# Mutating a minibinder against a Chlorovirus deoxynucleoside kinase domain-containing protein

The target is a deoxynucleoside kinase domain-containing protein from Chlorovirus.

Target sequence: MIISVDGLMGSGKTTLLDRLEKRGFKVFREPVGEWKFLNKFYKNPKKYALALQLEILVSFTKYTFTEDIVFTERCPQVSHYVFAKMLSAKGTLTDEEMATYKNFYDKMNLWKPDVHIFLKCPIDVCEQRLKRRSDSYTIDTEYMERLEKYYSIFNKYTNSTPIKFIDASKNEDEVEEDFMNQVKDFVE

Starting binder: QDEEDEEEERREGREAMAILMPELMQILMADAAKKGKKGDSKDFMKEFEAFKKIYERAARLLEQ

Predicted complex (target, then binder):
Amino acid sequence: MIISVDGLMGSGKTTLLDRLEKRGFKVFREPVGEWKFLNKFYKNPKKYALALQLEILVSFTKYTFTEDIVFTERCPQVSHYVFAKMLSAKGTLTDEEMATYKNFYDKMNLWKPDVHIFLKCPIDVCEQRLKRRSDSYTIDTEYMERLEKYYSIFNKYTNSTPIKFIDASKNEDEVEEDFMNQVKDFVE
Amino acid sequence: QDEEDEEEERREGREAMAILMPELMQILMADAAKKGKKGDSKDFMKEFEAFKKIYERAARLLEQ
């Protein structure tokens, strides 16, 4: 069973995944430190958007699911229908680049979560949490609003995959408790 | 200065192609083989031509 965990930056996703791992669950994190095009993308988005998005998909193809239950940080469908789609709508990915991305996405035989969990957190709370973790505020509010819009569309049309919502504006202990209540039938 | 920037951009595009294209090649080859096994040799050649088109487009886009 694959349970994906998603949410905006600053929604508490990393903290929740850390707590799940401490409980003894298998957690697959996004291997951001292995993505060679991430920093290049931040410096020159139009030049590196396709390379980064394909690199992210390739990294998802390398997951090996041997446990009865695993939690994943995001999923391939979010990479496509939230992140790549948002970049295409902005023109950061050209139509030709998006068509090429979609061709590879369709051919990669990517895994699909059995349940999608979304950490609902207002943008202002996300931004406040991000400021506490950094000496400077680096997140563009317009980017966060756009990302929230595309997540909203995806969360409505997840095509037969159950989606559960957790109020992530609560404190970390309450969020963990609510999360465990939502997944108890699978993990117990 | 402009020539150095263009050469650096081409070098960076070649880097992206060198890192990603082997992985993408394996994905396309596996898909073509899977679809070819379901059909006869004509189906395999059709899937191979589609694979070649996608691979060449990706190589060009990543190199730019």

All structures and outcomes here are computed predictions, and none has been tested experimentally.

## 1. E15R+E23K+I27V

In the starting binder, our first reference, helix 1 residues E15 and E23 form salt bridges with target K40 and K62, while I27 packs against target K107 and M108. Predicted binding goes down. The mutant has no reliable pose, plausibly because two positive charges now face lysines.

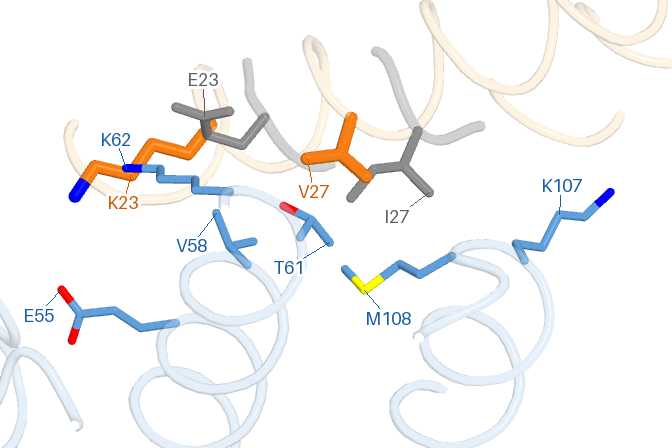
Binder I27V and E23K near target V58, K62, K107 and M108, with old side chains gray, new ones orange and target residues blue. In every panel, a dashed line is a polar contact in that particular model; the description keeps to bonds found in a majority of the models.

## 2. L24F+R57Y+L62M

L24 touches target F104. On helix 2, R57 contacts target E96 and hydrogen-bonds to T100, and L62 rests on target L50 and A51. With these mutations, the binder's hold is predicted to loosen greatly. No trustworthy pose emerges, so the cause is unclear.

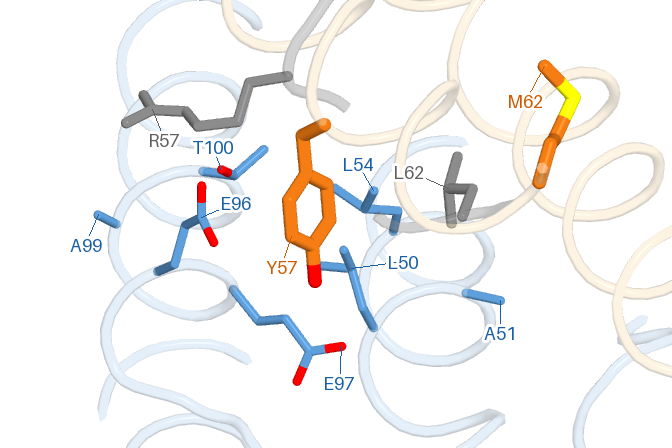
R57Y and L62M, overlaid on the earlier pose, near target L50, A51, E96 and T100.

## 3. L20K+Q64W

L20 sits against target F37, A51, L54 and E55, and the terminal Q64 makes a backbone hydrogen bond to target K47. Compared with the reference, predicted affinity falls sharply. The binder cannot be placed confidently. Burying lysine in a mostly nonpolar patch is the likelier problem, though Q64W is not tested separately.

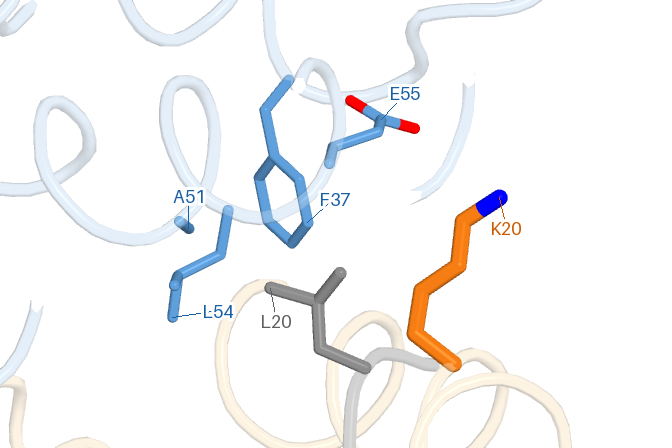
L20K with target F37, A51, L54 and E55.

## 4. G13D

G13, in helix 1, has no consistent target contact. This mutation is expected to strengthen the complex, and the mutant becomes the reference. D13 forms a salt bridge with target K40 and both hydrogen-bonds to and packs against target Y48. The gain probably comes from giving these polar groups a partner, and replacing a flexible glycine may also steady the helix.

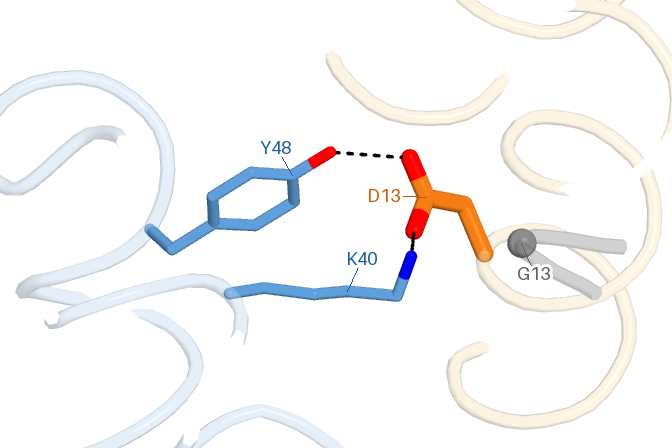
G13D with target K40 and Y48, the old binder overlaid on the new pose.

## 5. I27D+K35L+E47I

I27 packs on target K107 and M108, and K35 lies near the like-charged K107. Binder E47 pairs with that lysine and hydrogen-bonds to target N103. Modelled binding drops steeply, leaving no dependable pose. Losing both a hydrophobic contact and a salt bridge may outweigh any relief from removing K35's charge.

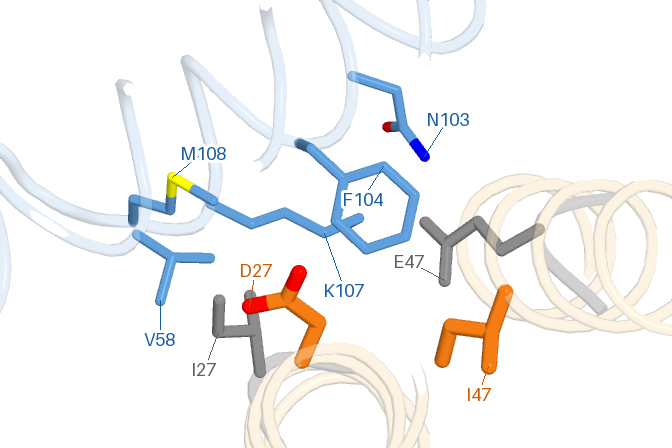
I27D and E47I, overlaid on the earlier pose, near target N103, K107 and M108.

## 6. D31E+A50D+L62F

D31 forms a salt bridge with target K107, A50 grazes target T100, and L62 has no stable contact in the current reference. With all three mutations, the predicted hold tightens, making this the new reference. E31 reaches target M108 and N109, D50 just brushes target K107, and F62 packs on target L50, A51 and L54. An aromatic ring covering that hydrophobic patch is an appealing explanation, but the three contributions cannot be separated.

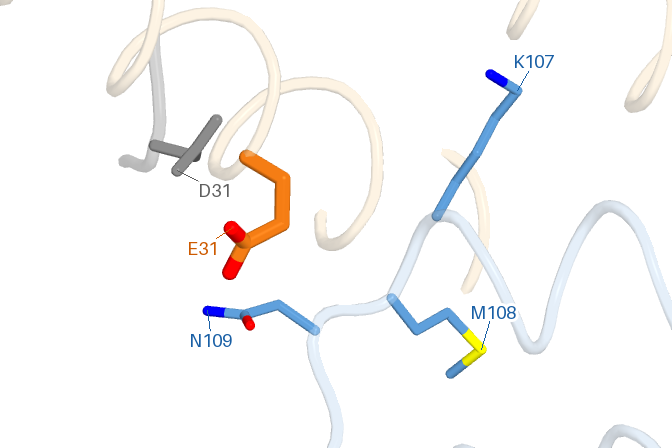
D31E with target K107, M108 and N109, the old binder overlaid on the new pose.

## 7. D50W+R57V

D50 only skims target K107, and R57 lies against target E96. Relative to the reference, this mutant loses predicted affinity. W50 packs on target A99, T100 and N103, and V57 on target L50, but the pose shifts and binder L24 and I27 leave target V58. The new contacts seem to come at the expense of helix 1's fit.

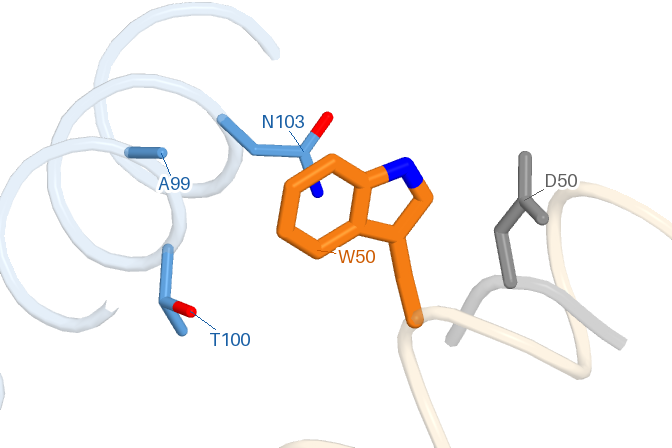
D50W with target A99, T100 and N103, the old binder overlaid on the new pose.

## 8. E12R+F62H

E12 forms a salt bridge with target K40, and F62 covers target L50, A51 and L54. The pair is expected to weaken the complex. R12 hardly contacts K40, and H62 leaves the patch, only grazing target K47. Either the reversed charge or the more polar ring could be responsible.

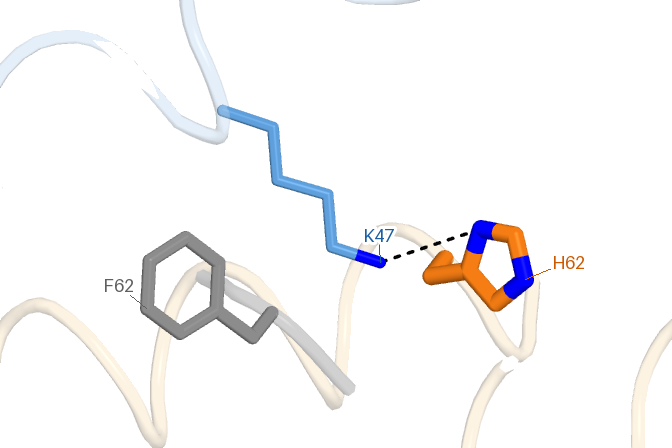
F62H with target K47, the old binder overlaid on the new pose.

## 9. A16M+M45Q+R57K

A16 packs on target K36 and F37, M45 has no regular target contact, and R57 touches target E96. Predicted binding stays about level, so the reference stands. M16 also reaches target K40, Q45 stays off the interface, and K57 forms a salt bridge with target E96 and touches T100. These extra contacts may be too exposed to add much.

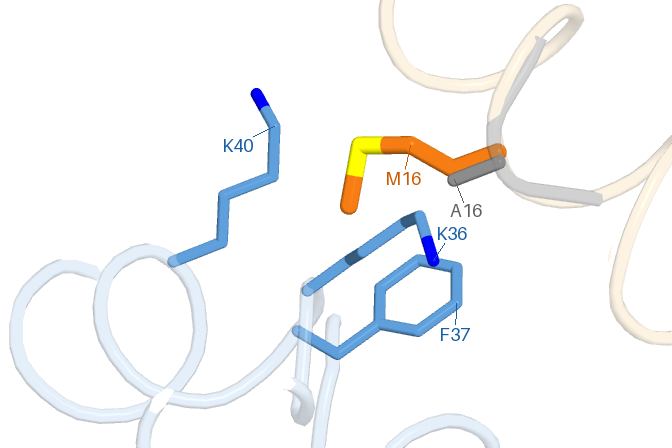
A16M with target K36, F37 and K40.

## 10. E12D+I54K

E12 pairs with target K40, while I54 packs on target N103, F104 and K107. With both changed, the modelled hold is much looser. D12 appears too short to keep the salt bridge, and K54 trades its packing for a position beside target K107, where the charges likely repel.

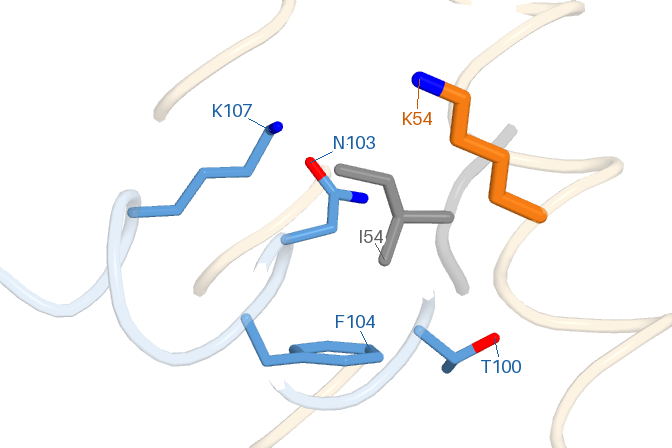
I54K with target T100, N103, F104 and K107.

## 11. L24E+I27K

L24 contacts target L54, V58, F104 and M108, and I27 contacts target V58, T61 and M108. Predicted affinity lands far below the reference, with no credible pose. Charged groups here would probably give up their water without finding good partners.

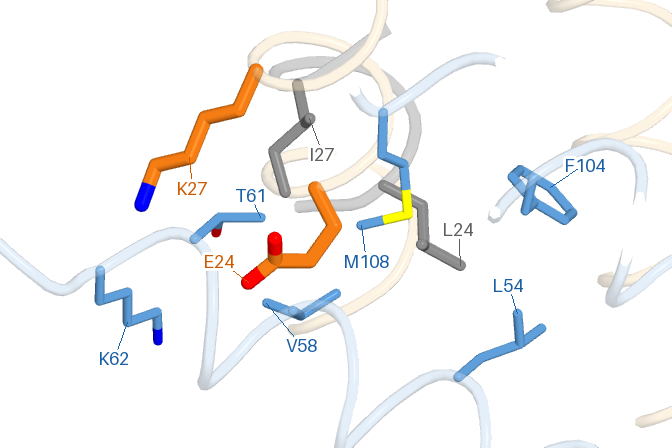
L24E and I27K, overlaid on the earlier pose, near target L54, V58, F104 and M108.

## 12. E23L

E23 packs on target V58 and forms a salt bridge with target K62. Leucine here is expected to weaken the complex. L23 keeps the V58 contact but cannot pair with K62, and binder D13 loses a salt bridge to target K47. A polar tip probably suits this spot beside a lysine better than a greasy one.

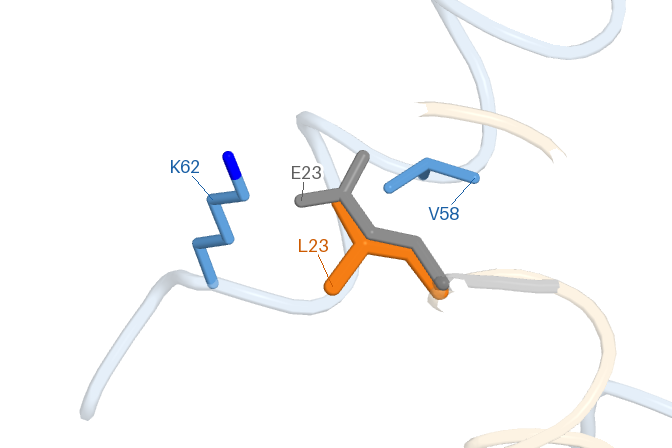
E23L with target V58 and K62.

## 13. E12R+D13T+I54W

E12 pairs with target K40. D13 pairs with target K40 and K47 and contacts Y48, while I54 sits on target N103, F104 and K107. Computed binding falls a long way. T13 keeps the Y48 contacts, but these salt bridges all disappear. W54 lies on target T100 and N103, away from F104, and binder L61 loses some packing. Lost charge pairing and excess bulk may both contribute.

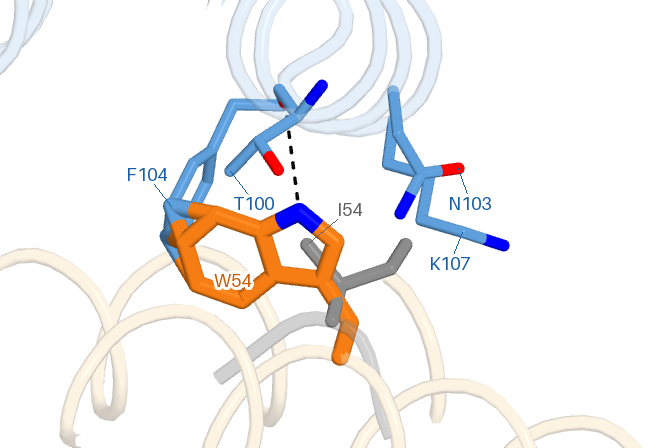
I54W with target T100, N103, F104 and K107.

## 14. F51I+I54T

On helix 2, F51 packs on target K107, and I54 on target N103, F104 and K107. With these substitutions, the hold is predicted to tighten, and the mutant becomes the reference. I51 barely reaches K107, T54 keeps only F104, and binder E31 gains a hydrogen bond to target N109. Smaller side chains might let the helices settle better, but the contacts do not clearly explain the gain.

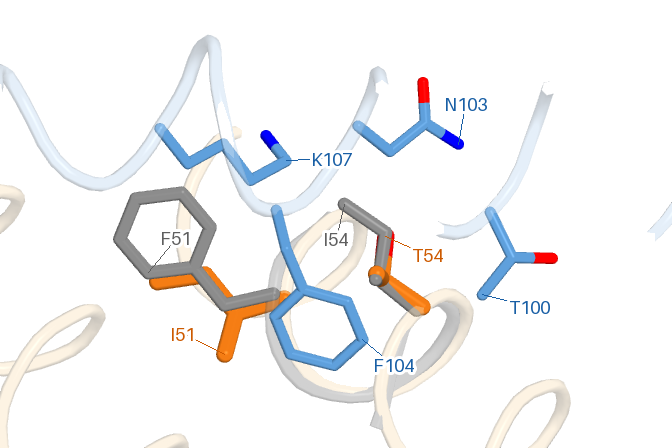
I54T and F51I with target T100, N103, F104 and K107.

## 15. A16M+L24A

A16 touches target K36 and F37, and L24 packs among target L54, V58 and F104. Against the reference, predicted affinity declines. M16 again adds target K40, while A24 loses V58. Since A16M was tolerated in mutant 9, the likelier cause is alanine underfilling the hydrophobic site.

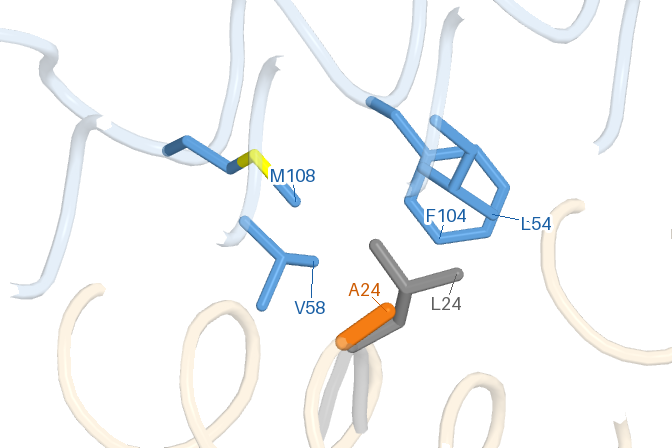
L24A with target L54, V58, F104 and M108.

## 16. E23Q+L28M+D43E

E23 contacts target V58 and K62, L28 packs on target F104 and K107, and D43 makes no lasting target contact. The complex is expected to be about as strong as before, and the reference stays. Q23 keeps V58 without the salt bridge, M28 keeps leucine's partners, and E43 remains off the interface. Taken with E23L, this suggests that polarity matters more at 23 than the salt bridge itself.

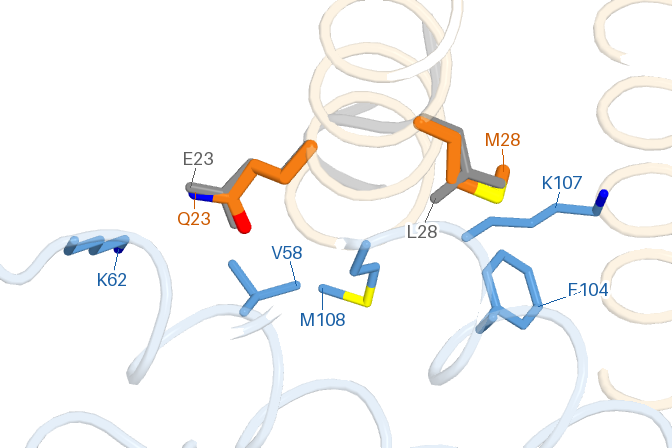
L28M and E23Q with target V58, K62, F104 and K107.

## 17. L28M

L28, on helix 1, rests against target F104 and K107. Predicted binding is essentially unchanged, so the mutation is not kept. M28 touches the same residues, suggesting that either medium-sized hydrophobic side chain will do.

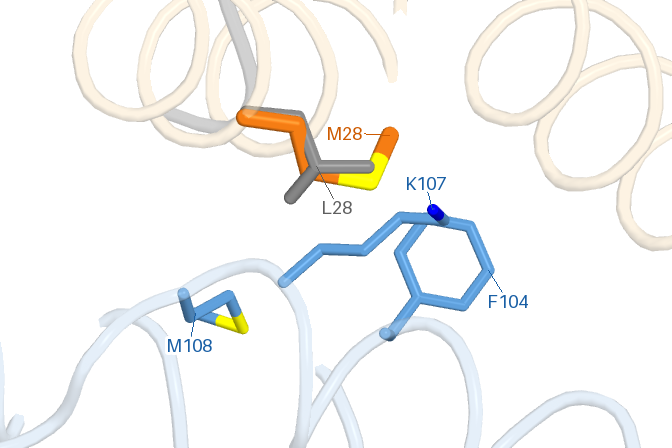
L28M with target F104, K107 and M108.

## What this target wants from a binder

The best design is mutant 14, carrying G13D+D31E+A50D+F51I+I54T+L62F. It has a confidently modelled interface and is predicted to bind far better than the starting binder.

Final binder: QDEEDEEEERREDREAMAILMPELMQILMAEAAKKGKKGDSKDFMKEFEDIKKTYERAARLFEQ

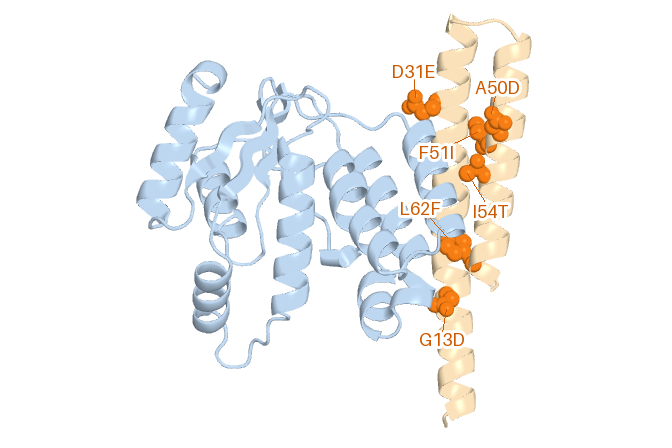
The final complex, with the target pale blue, the binder pale orange and side chains that differ from the start as orange spheres.

The predictions favor a hydrophobic center. Binder L20, L24, I27 and L28 cover target A51, L54, V58, F104 and M108, while binder L61 and F62 meet target L50. Methionine can stand in at 28.

Around that center, they favor acidic side chains facing the target's lysines: binder E9 at K47, E12 and D13 at K40, and E47 at K107. G13D is the only gain traced to a single mutation. Position 12 seems to need glutamate's reach, and 23 accepts glutamate or glutamine. Binder E31 hydrogen-bonds to target N109, and the compact T54 suits the spot beside target F104.

The predictions disfavor charges at binder 20, 24 or 27, positive residues facing target lysines, alanine at 24, leucine at 23, histidine at 62 and tryptophan at 50 or 54. Apart from E23L, these warnings come from combined mutations, so each is an inference.